The starting design is a nanobody that lies along a largely helical face of the BTB/POZ domain-containing protein KCTD21-like from Ptychodera flava. All structures and binding outcomes here are computational predictions, not measurements.

Target: MEQKMKTTVGDMVRLDVGGKMYTTSLTTLTRYPDSMLGAMFSGRVPVLTDNNGTYLIDRDGELFRYVLNFLRTSQLCLPEEFIDYGLLICGADFYQLDALKEDVIQTLKYVKAEHKRQLLETTLTK

Starting nanobody, numbered sequentially rather than by an antibody scheme: QVQLVESGGGLVQAGGSLRLSCAASRSISSFYQIGWYRQAPGKQRELVADISYDGSAEYADSVKGRFTIARDNAKNTAYLQMNSLKPEDTAVYYCNADTFSGVPDDLWGQGTQVTVSS

The predicted pose of the binder on its target:
């Protein structure tokens, strides 16, 4: 009874990504076994931790939210005003997440096609 | 401050050839896409050709088989080889580039005139 009331701490991982704190599961981090995160959290590569056991990743912390949510859902969900496609592509390369990179590129392709359509409409007006 | 500079325009007789160049002030390998639009007086600006970061090229139907786009990353230059030119190809040709940004980049050259006479 008492053990059913406790959360299994061994599955939860704290990350410090460029100063931004994240908490997620080991299952999420290893969902893509061939990724850098999959290798780190399956014990295949060395990892850095602080004195509190928080894992340190010296990368852009603000963009990591999109990487982590992709790991959670296998879907890329970006806000409508998203701008930093180049930075997110660099992030996907760093984490070796080919599926994420492909999704980001396809989204950007759509965005650029809409920019070109709007350009044509602007040149038609008055 | 990215700059695009076109060259190679001019007057040519129908059936002739011209090669347009677009020199960029930064590495063209960092562009999502670079290419050419054209605009004749009283007409809307239309895509002529572009080449994407992965080397894939797109052409307007009216120029397929006659025009070829290429890039030379070492020279930071995109080229448009225009063969079998027709009077209908007369226009100002503009170089355009897109970065990997989600907002429109508004990166245009000044334009170069191409005039094809009979």
């Amino acid at each position: 009874m008492e053990q059913k009331m406790k959360t299994t701490v061994g599955d939860m991982v704290r990350l410090d990504v460029g100063g931004k704190m994240y908490t997620t599961s080991l299952t999420t981090l290893t969902r893509y076994p061939d990724s850098m995160l999959g290798a780190m959290f399956s014990g295949r590569v060395p990892v850095l931790t602080d004195n509190n056991g928080t894992y340190l990743i010296d990368r852009d912390g603000e963009l990591f939210r999109y990487v982590l949510n992709f790991l959670r859902t296998s879907q890329l969900c970006l806000p409508e005003e998203f701008i930093d496609y180049g930075l997110l592509i660099c992030g996907a390369d760093f984490y070796q997440l080919d599926a994420l990179k492909e999704d980001v590129i396809q989204t950007l392709k759509y965005v650029k096609a809409e920019h070109k359509r709007q350009l044509l409409e602007t040149t038609l007006t008055k | 401050q990215v700059q695009l500079v076109e060259s190679g325009g001019g007057l040519v007789q129908a059936g002739g050839s011209l090669r347009l160049s677009c020199a960029a002030s930064r590495s063209i390998s960092s562009f999502y896409q670079i290419g050419w639009y054209r605009q004749a007086p009283g007409k809307q600006r239309e895509l002529v050709a572009d080449i994407s970061y992965d080397g894939s090229a797109e052409y307007a139907d009216s120029v397929k088989g006659r025009f070829t786009i290429a890039r030379d990353n070492a020279k930071n230059t995109a080229y448009l080889q225009m063969n079998s030119l027709k009077p209908e190809d007369t226009a100002v040709y503009y170089c355009n580039a897109d970065t990997f940004s989600g907002v429109p980049d508004d990166l245009w050259g000044q334009g170069t005139q191409v005039t094809v006479s009979s």

CDR3 supplies much of the interface. Its F100 and G102 form backbone-to-backbone hydrogen bonds with target G86 and I83, respectively, and its D105 makes a salt bridge with target K112. Binder Y32 in CDR1 and Y53 in CDR2 rest on the helical surface, D50 pairs with target K116, and the framework covers target L119 and L124.

Trial 1 introduces T99L and G102T and comes out far behind the starting design in the prediction. The original residues make backbone hydrogen bonds to target K112, I83 and H115. The variant cannot be placed reliably, so what becomes of those bonds is unknown.

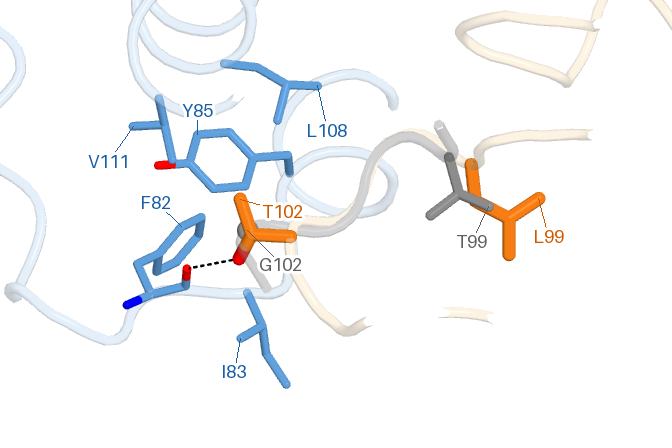
T99L and G102T near target I83, Y85 and L108, with old side chains gray, new ones orange and target residues blue. Each close-up shows one of several predicted models, with close polar atoms joined by dashes; the text follows the consensus of the predictions, so the two can differ.

Trial 2 combines F100H with G102L, for a large predicted loss. A more polar ring replaces the phenylalanine lying against target G86, I89 and L108, and the glycine gains bulk. With no dependable pose, either could be responsible.

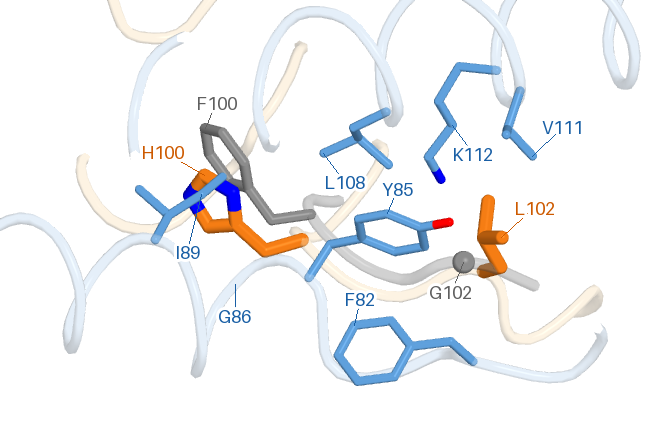
F100H and G102L near target G86, I89 and L108.

With G102V and V103A in trial 3, predicted binding is much weaker. V102 touches target I83, Y85 and V111 but lacks glycine's backbone hydrogen bonds, and A103 loses hold of target I83. The salt bridges from binder D50 and D105 also disappear. Added hydrophobic contact apparently cannot repay these losses.

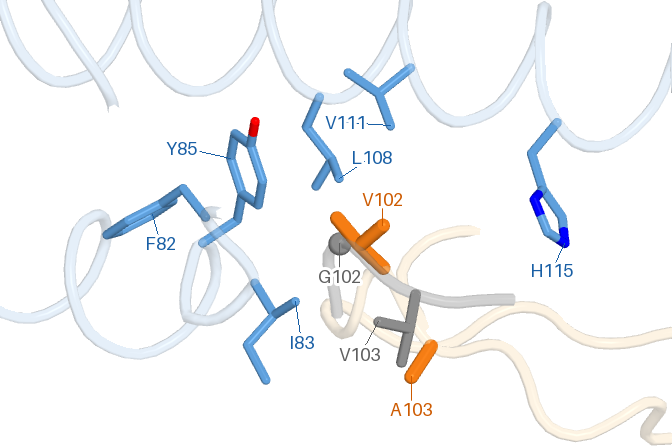
G102V and V103A near target I83, Y85 and V111.

In trial 4, S101P and D105E are computed to be highly unfavorable. Both original residues engage target K112, through a backbone hydrogen bond and a salt bridge. Proline may distort the loop, or the longer acid may fit poorly, but the pose is too uncertain to say.

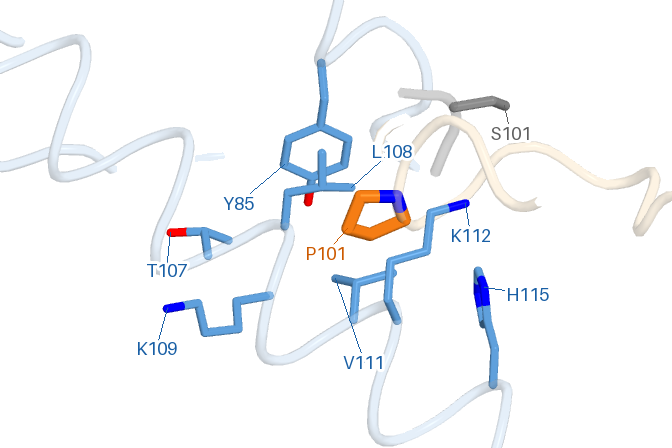
S101P, with the variant overlaid on the earlier design's pose, near target V111 and K112.

Trial 5, F100M with G102Q, is predicted to destabilize the complex greatly. It again alters both residues that pair with the backbone of target G86 and I83, and no credible binding arrangement emerges.

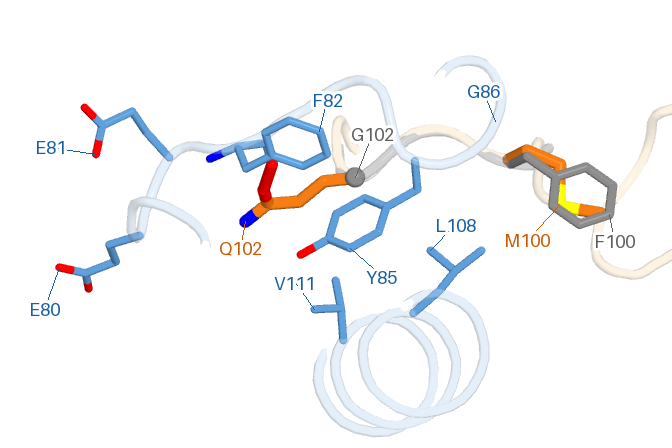
F100M and G102Q near target F82, Y85 and G86.

D98Y alone, in trial 6, brings a predicted loss. The tyrosine keeps aspartate's contact with target K112 and reaches K116 too, but binder F100 loses its hydrogen bond to target G86. The bulky ring may shift the loop out of register.

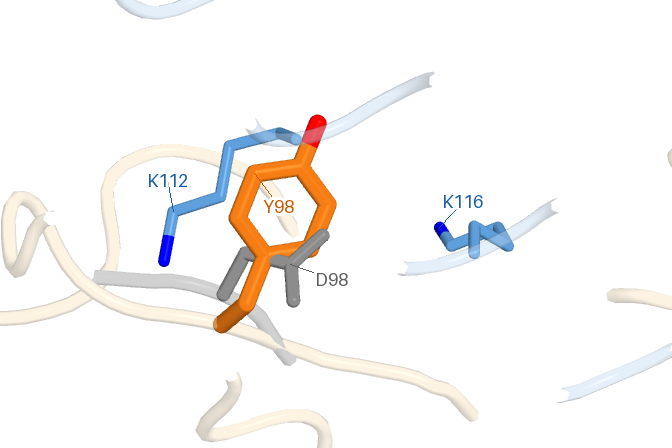
D98Y beside target K112 and K116.

Trial 7 makes Y32H and Y53I, leaving predicted binding about the same. H32 keeps target L108 and trades K112 for I105 and K109, hydrogen-bonding to the latter's backbone, while I53 lets go of target I105. Polar contacts are both gained and lost elsewhere, and the starting design remains the incumbent.

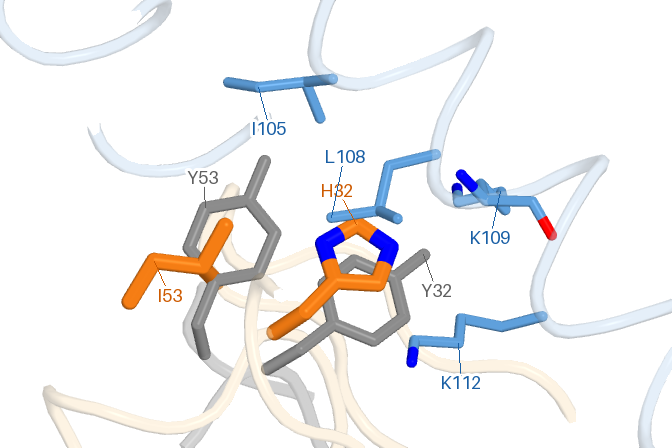
Y32H and Y53I near target I105, L108 and K109.

S101V, in trial 8, is roughly neutral in the prediction and is not retained. Valine preserves the backbone hydrogen bond to target K112 and adds contact with target I83, so the serine hydroxyl appears dispensable.

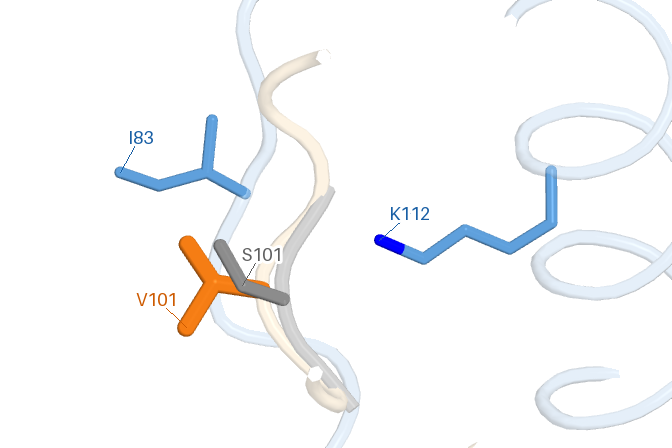
S101V with target I83 and K112.

Trial 9 tests G102Y by itself, and the predicted loss is large, with no trustworthy pose. Replacing this glycine can therefore suffice to do the damage. Since every variant altered here falls far behind, pairing with target I83 probably requires a backbone shape or close approach that only glycine readily allows.

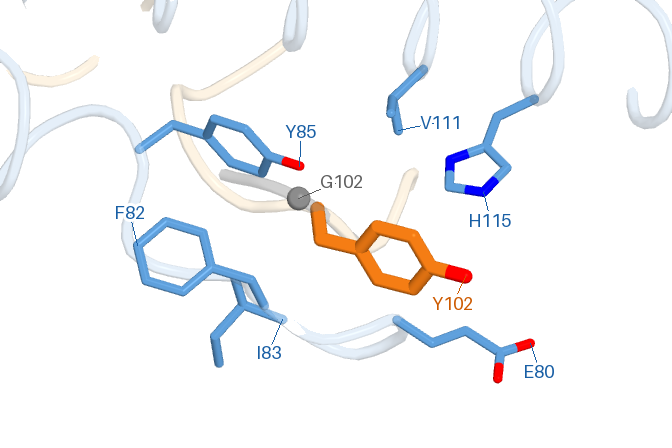
G102Y near target I83, Y85 and H115.

In trial 10, F100V and P104L make predicted binding much weaker. They remove the aromatic ring beside target I89 and L108 and the proline against target H115. The variant's placement is unresolved, leaving no new contacts to interpret.

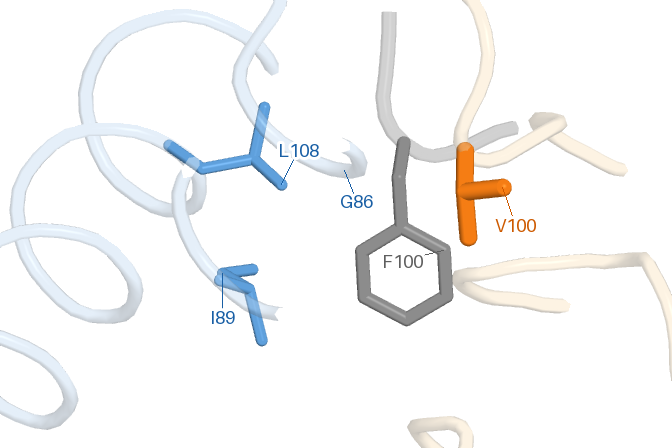
F100V near target G86, I89 and L108.

Trial 11, D98G with P104A, comes out about level in the prediction and is set aside. A104 still meets target H115, whereas G98 leaves target K112 and binder D105 loses its salt bridge. Binder Y37 picks up target L120. Neither replaced side chain seems essential in this setting.

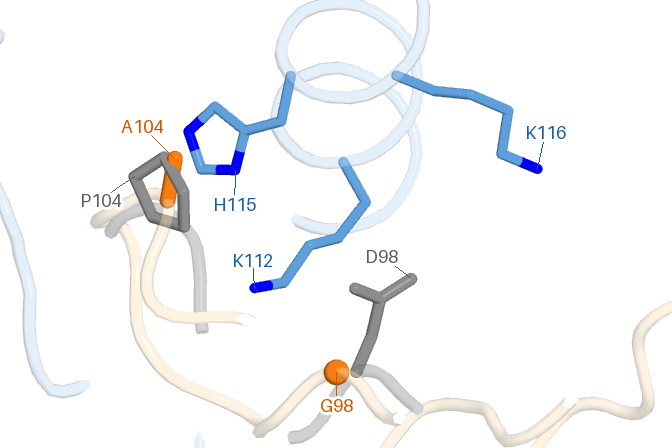
D98G and P104A near target K112, H115 and K116.

Y32L and S52I, in trial 12, give a predicted gain and define a new incumbent. L32 keeps target L108 and exchanges K112 for K109, which I52 just grazes where serine had no lasting contact. Binder N96 hydrogen-bonds to target K116 as the D50 salt bridge is lost, and framework Y37 and R45 meet target K116 and L120. This resettling may outweigh two lost CDR3 hydrogen bonds, although neither mutation can be credited alone.

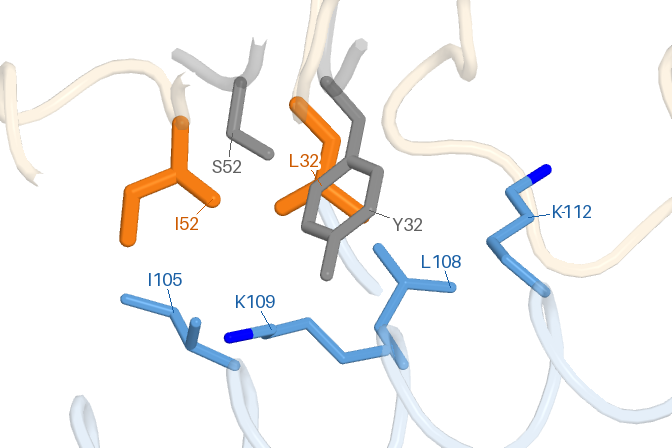
Y32L and S52I near target L108, K109 and K112.

Trial 13 adds S56R, which is predicted to stabilize the complex and is carried forward. The serine has no persistent partner, whereas the long, positive arginine forms a salt bridge with target E102. That pairing plausibly explains the gain, even though binder F100 slips away from target L108.

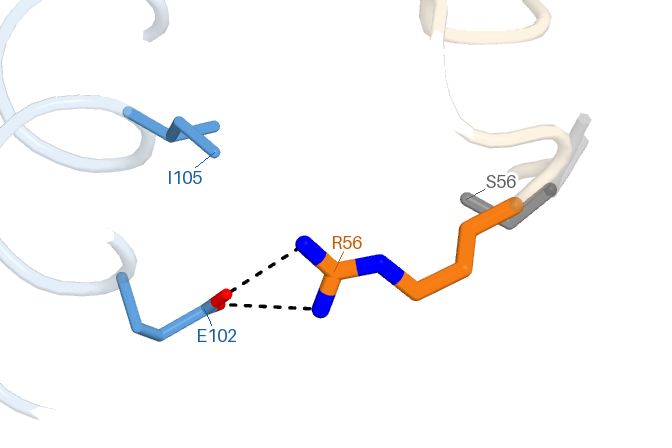
S56R near target E102 and I105.

D98Q, in trial 14, falls behind the incumbent in the prediction. Binder D98 by now forms a salt bridge with target K116, and neutral glutamine retains only the contact with target K112. Binder D106 takes up the bridge, apparently without full compensation. The charge may matter more here than in the starting design, which lacks this bridge and tolerates glycine.

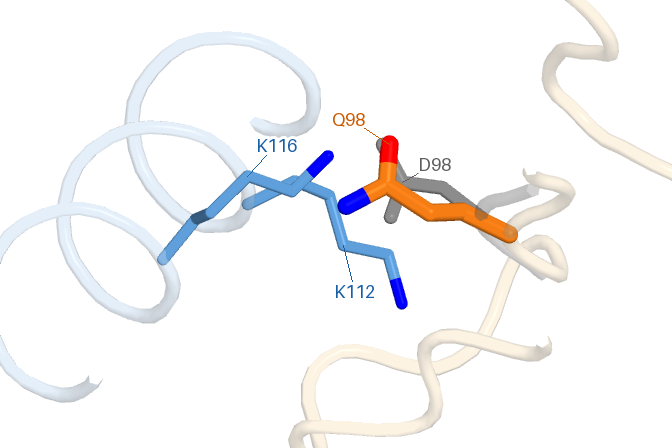
D98Q beside target K112 and K116.

Trial 15 pairs F100L with V103A, with little predicted change, and the incumbent stands. Both positions keep their backbone hydrogen bonds, to target G86 and K112, while giving up contact with target I89 and I83. The main chain here seems to count for more than that packing.

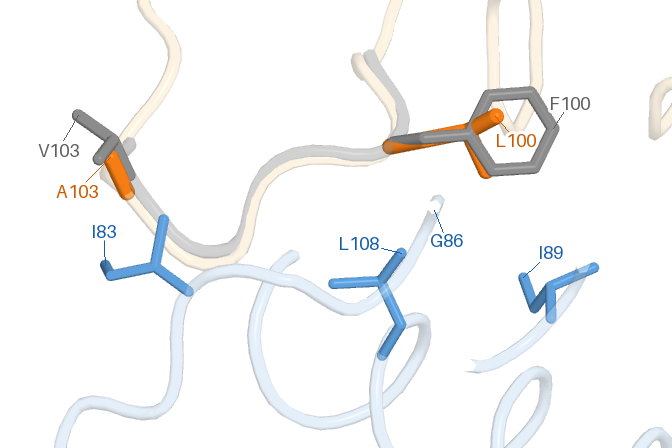
F100L and V103A near target I83, G86 and I89.

In trial 16, L32F and V103A come out ahead in the prediction, and both are kept. F32 extends leucine's contacts with target L108 and K109 to I105, while A103 releases target I83 but keeps its backbone bond. Binder Q33 and D50 gain a hydrogen bond and a salt bridge to target K109. Because V103A also appears in the neutral trial 15, the broad phenyl ring is the likelier contributor, though it is not tested alone.

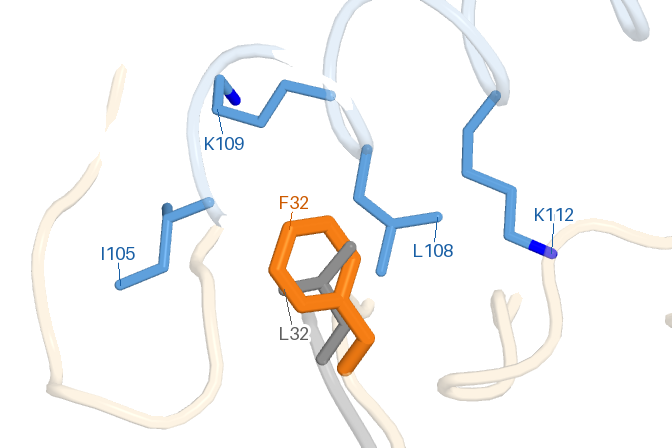
L32F near target I105, L108 and K109.

Trial 17 makes T99Q and F100M, a combination computed to be unfavorable. Both backbone hydrogen bonds persist, but methionine misses target I89, and binder Q33 and D50 disengage from target K109. As leucine also gives up I89 in a neutral variant, the lost polar contacts may matter more.

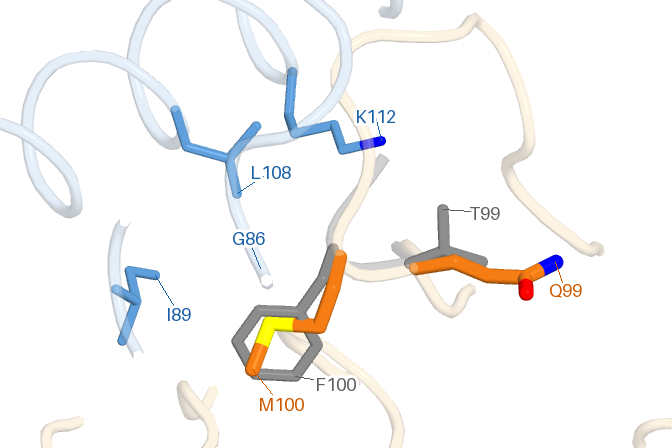
T99Q and F100M near target G86, I89 and K112.

The best design overall is that of trial 16, with far stronger predicted binding than the start. It carries Y32F (by way of leucine), S52I, S56R and V103A, and its interface is modelled with confidence.

Final nanobody: QVQLVESGGGLVQAGGSLRLSCAASRSISSFFQIGWYRQAPGKQRELVADIIYDGRAEYADSVKGRFTIARDNAKNTAYLQMNSLKPEDTAVYYCNADTFSGAPDDLWGQGTQVTVSS

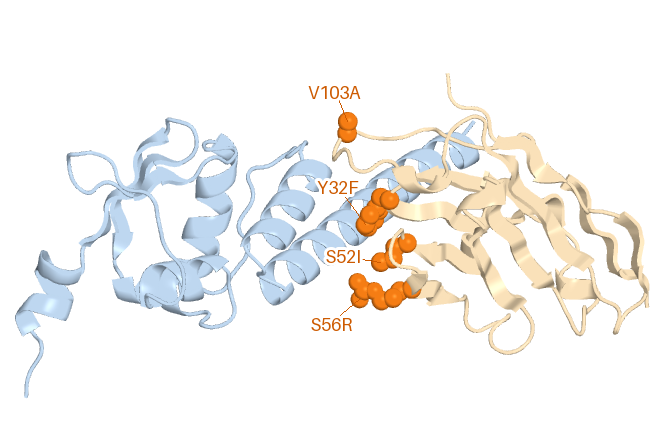
The final complex, with the target pale blue, the binder pale orange and side chains that differ from the start as orange spheres.

Against this target, the predictions favor a CDR3 whose backbone bonds to target I83, G86 and K112, with glycine at binder position 102 and phenylalanine or leucine at 100. Binder position 101 tolerates valine, and 103 and 104 can accept alanine. Along the helical face, they favor a hydrophobic residue at binder position 32, phenylalanine in the best design, over target I105, L108 and K109, and arginine at 56 opposite target E102. The target's lysines suit acidic and polar partners: binder Q33, D50 and E58 for K109, D105 for K112, and N96 and D98 for K116. Framework Y37, Q44 and R45 cover target L120 and L124. The predictions argue against replacing binder G102, placing tyrosine at 98 or neutralizing that position once its salt bridge forms, and against the pairs S101P with D105E, F100V with P104L, and T99Q with F100M.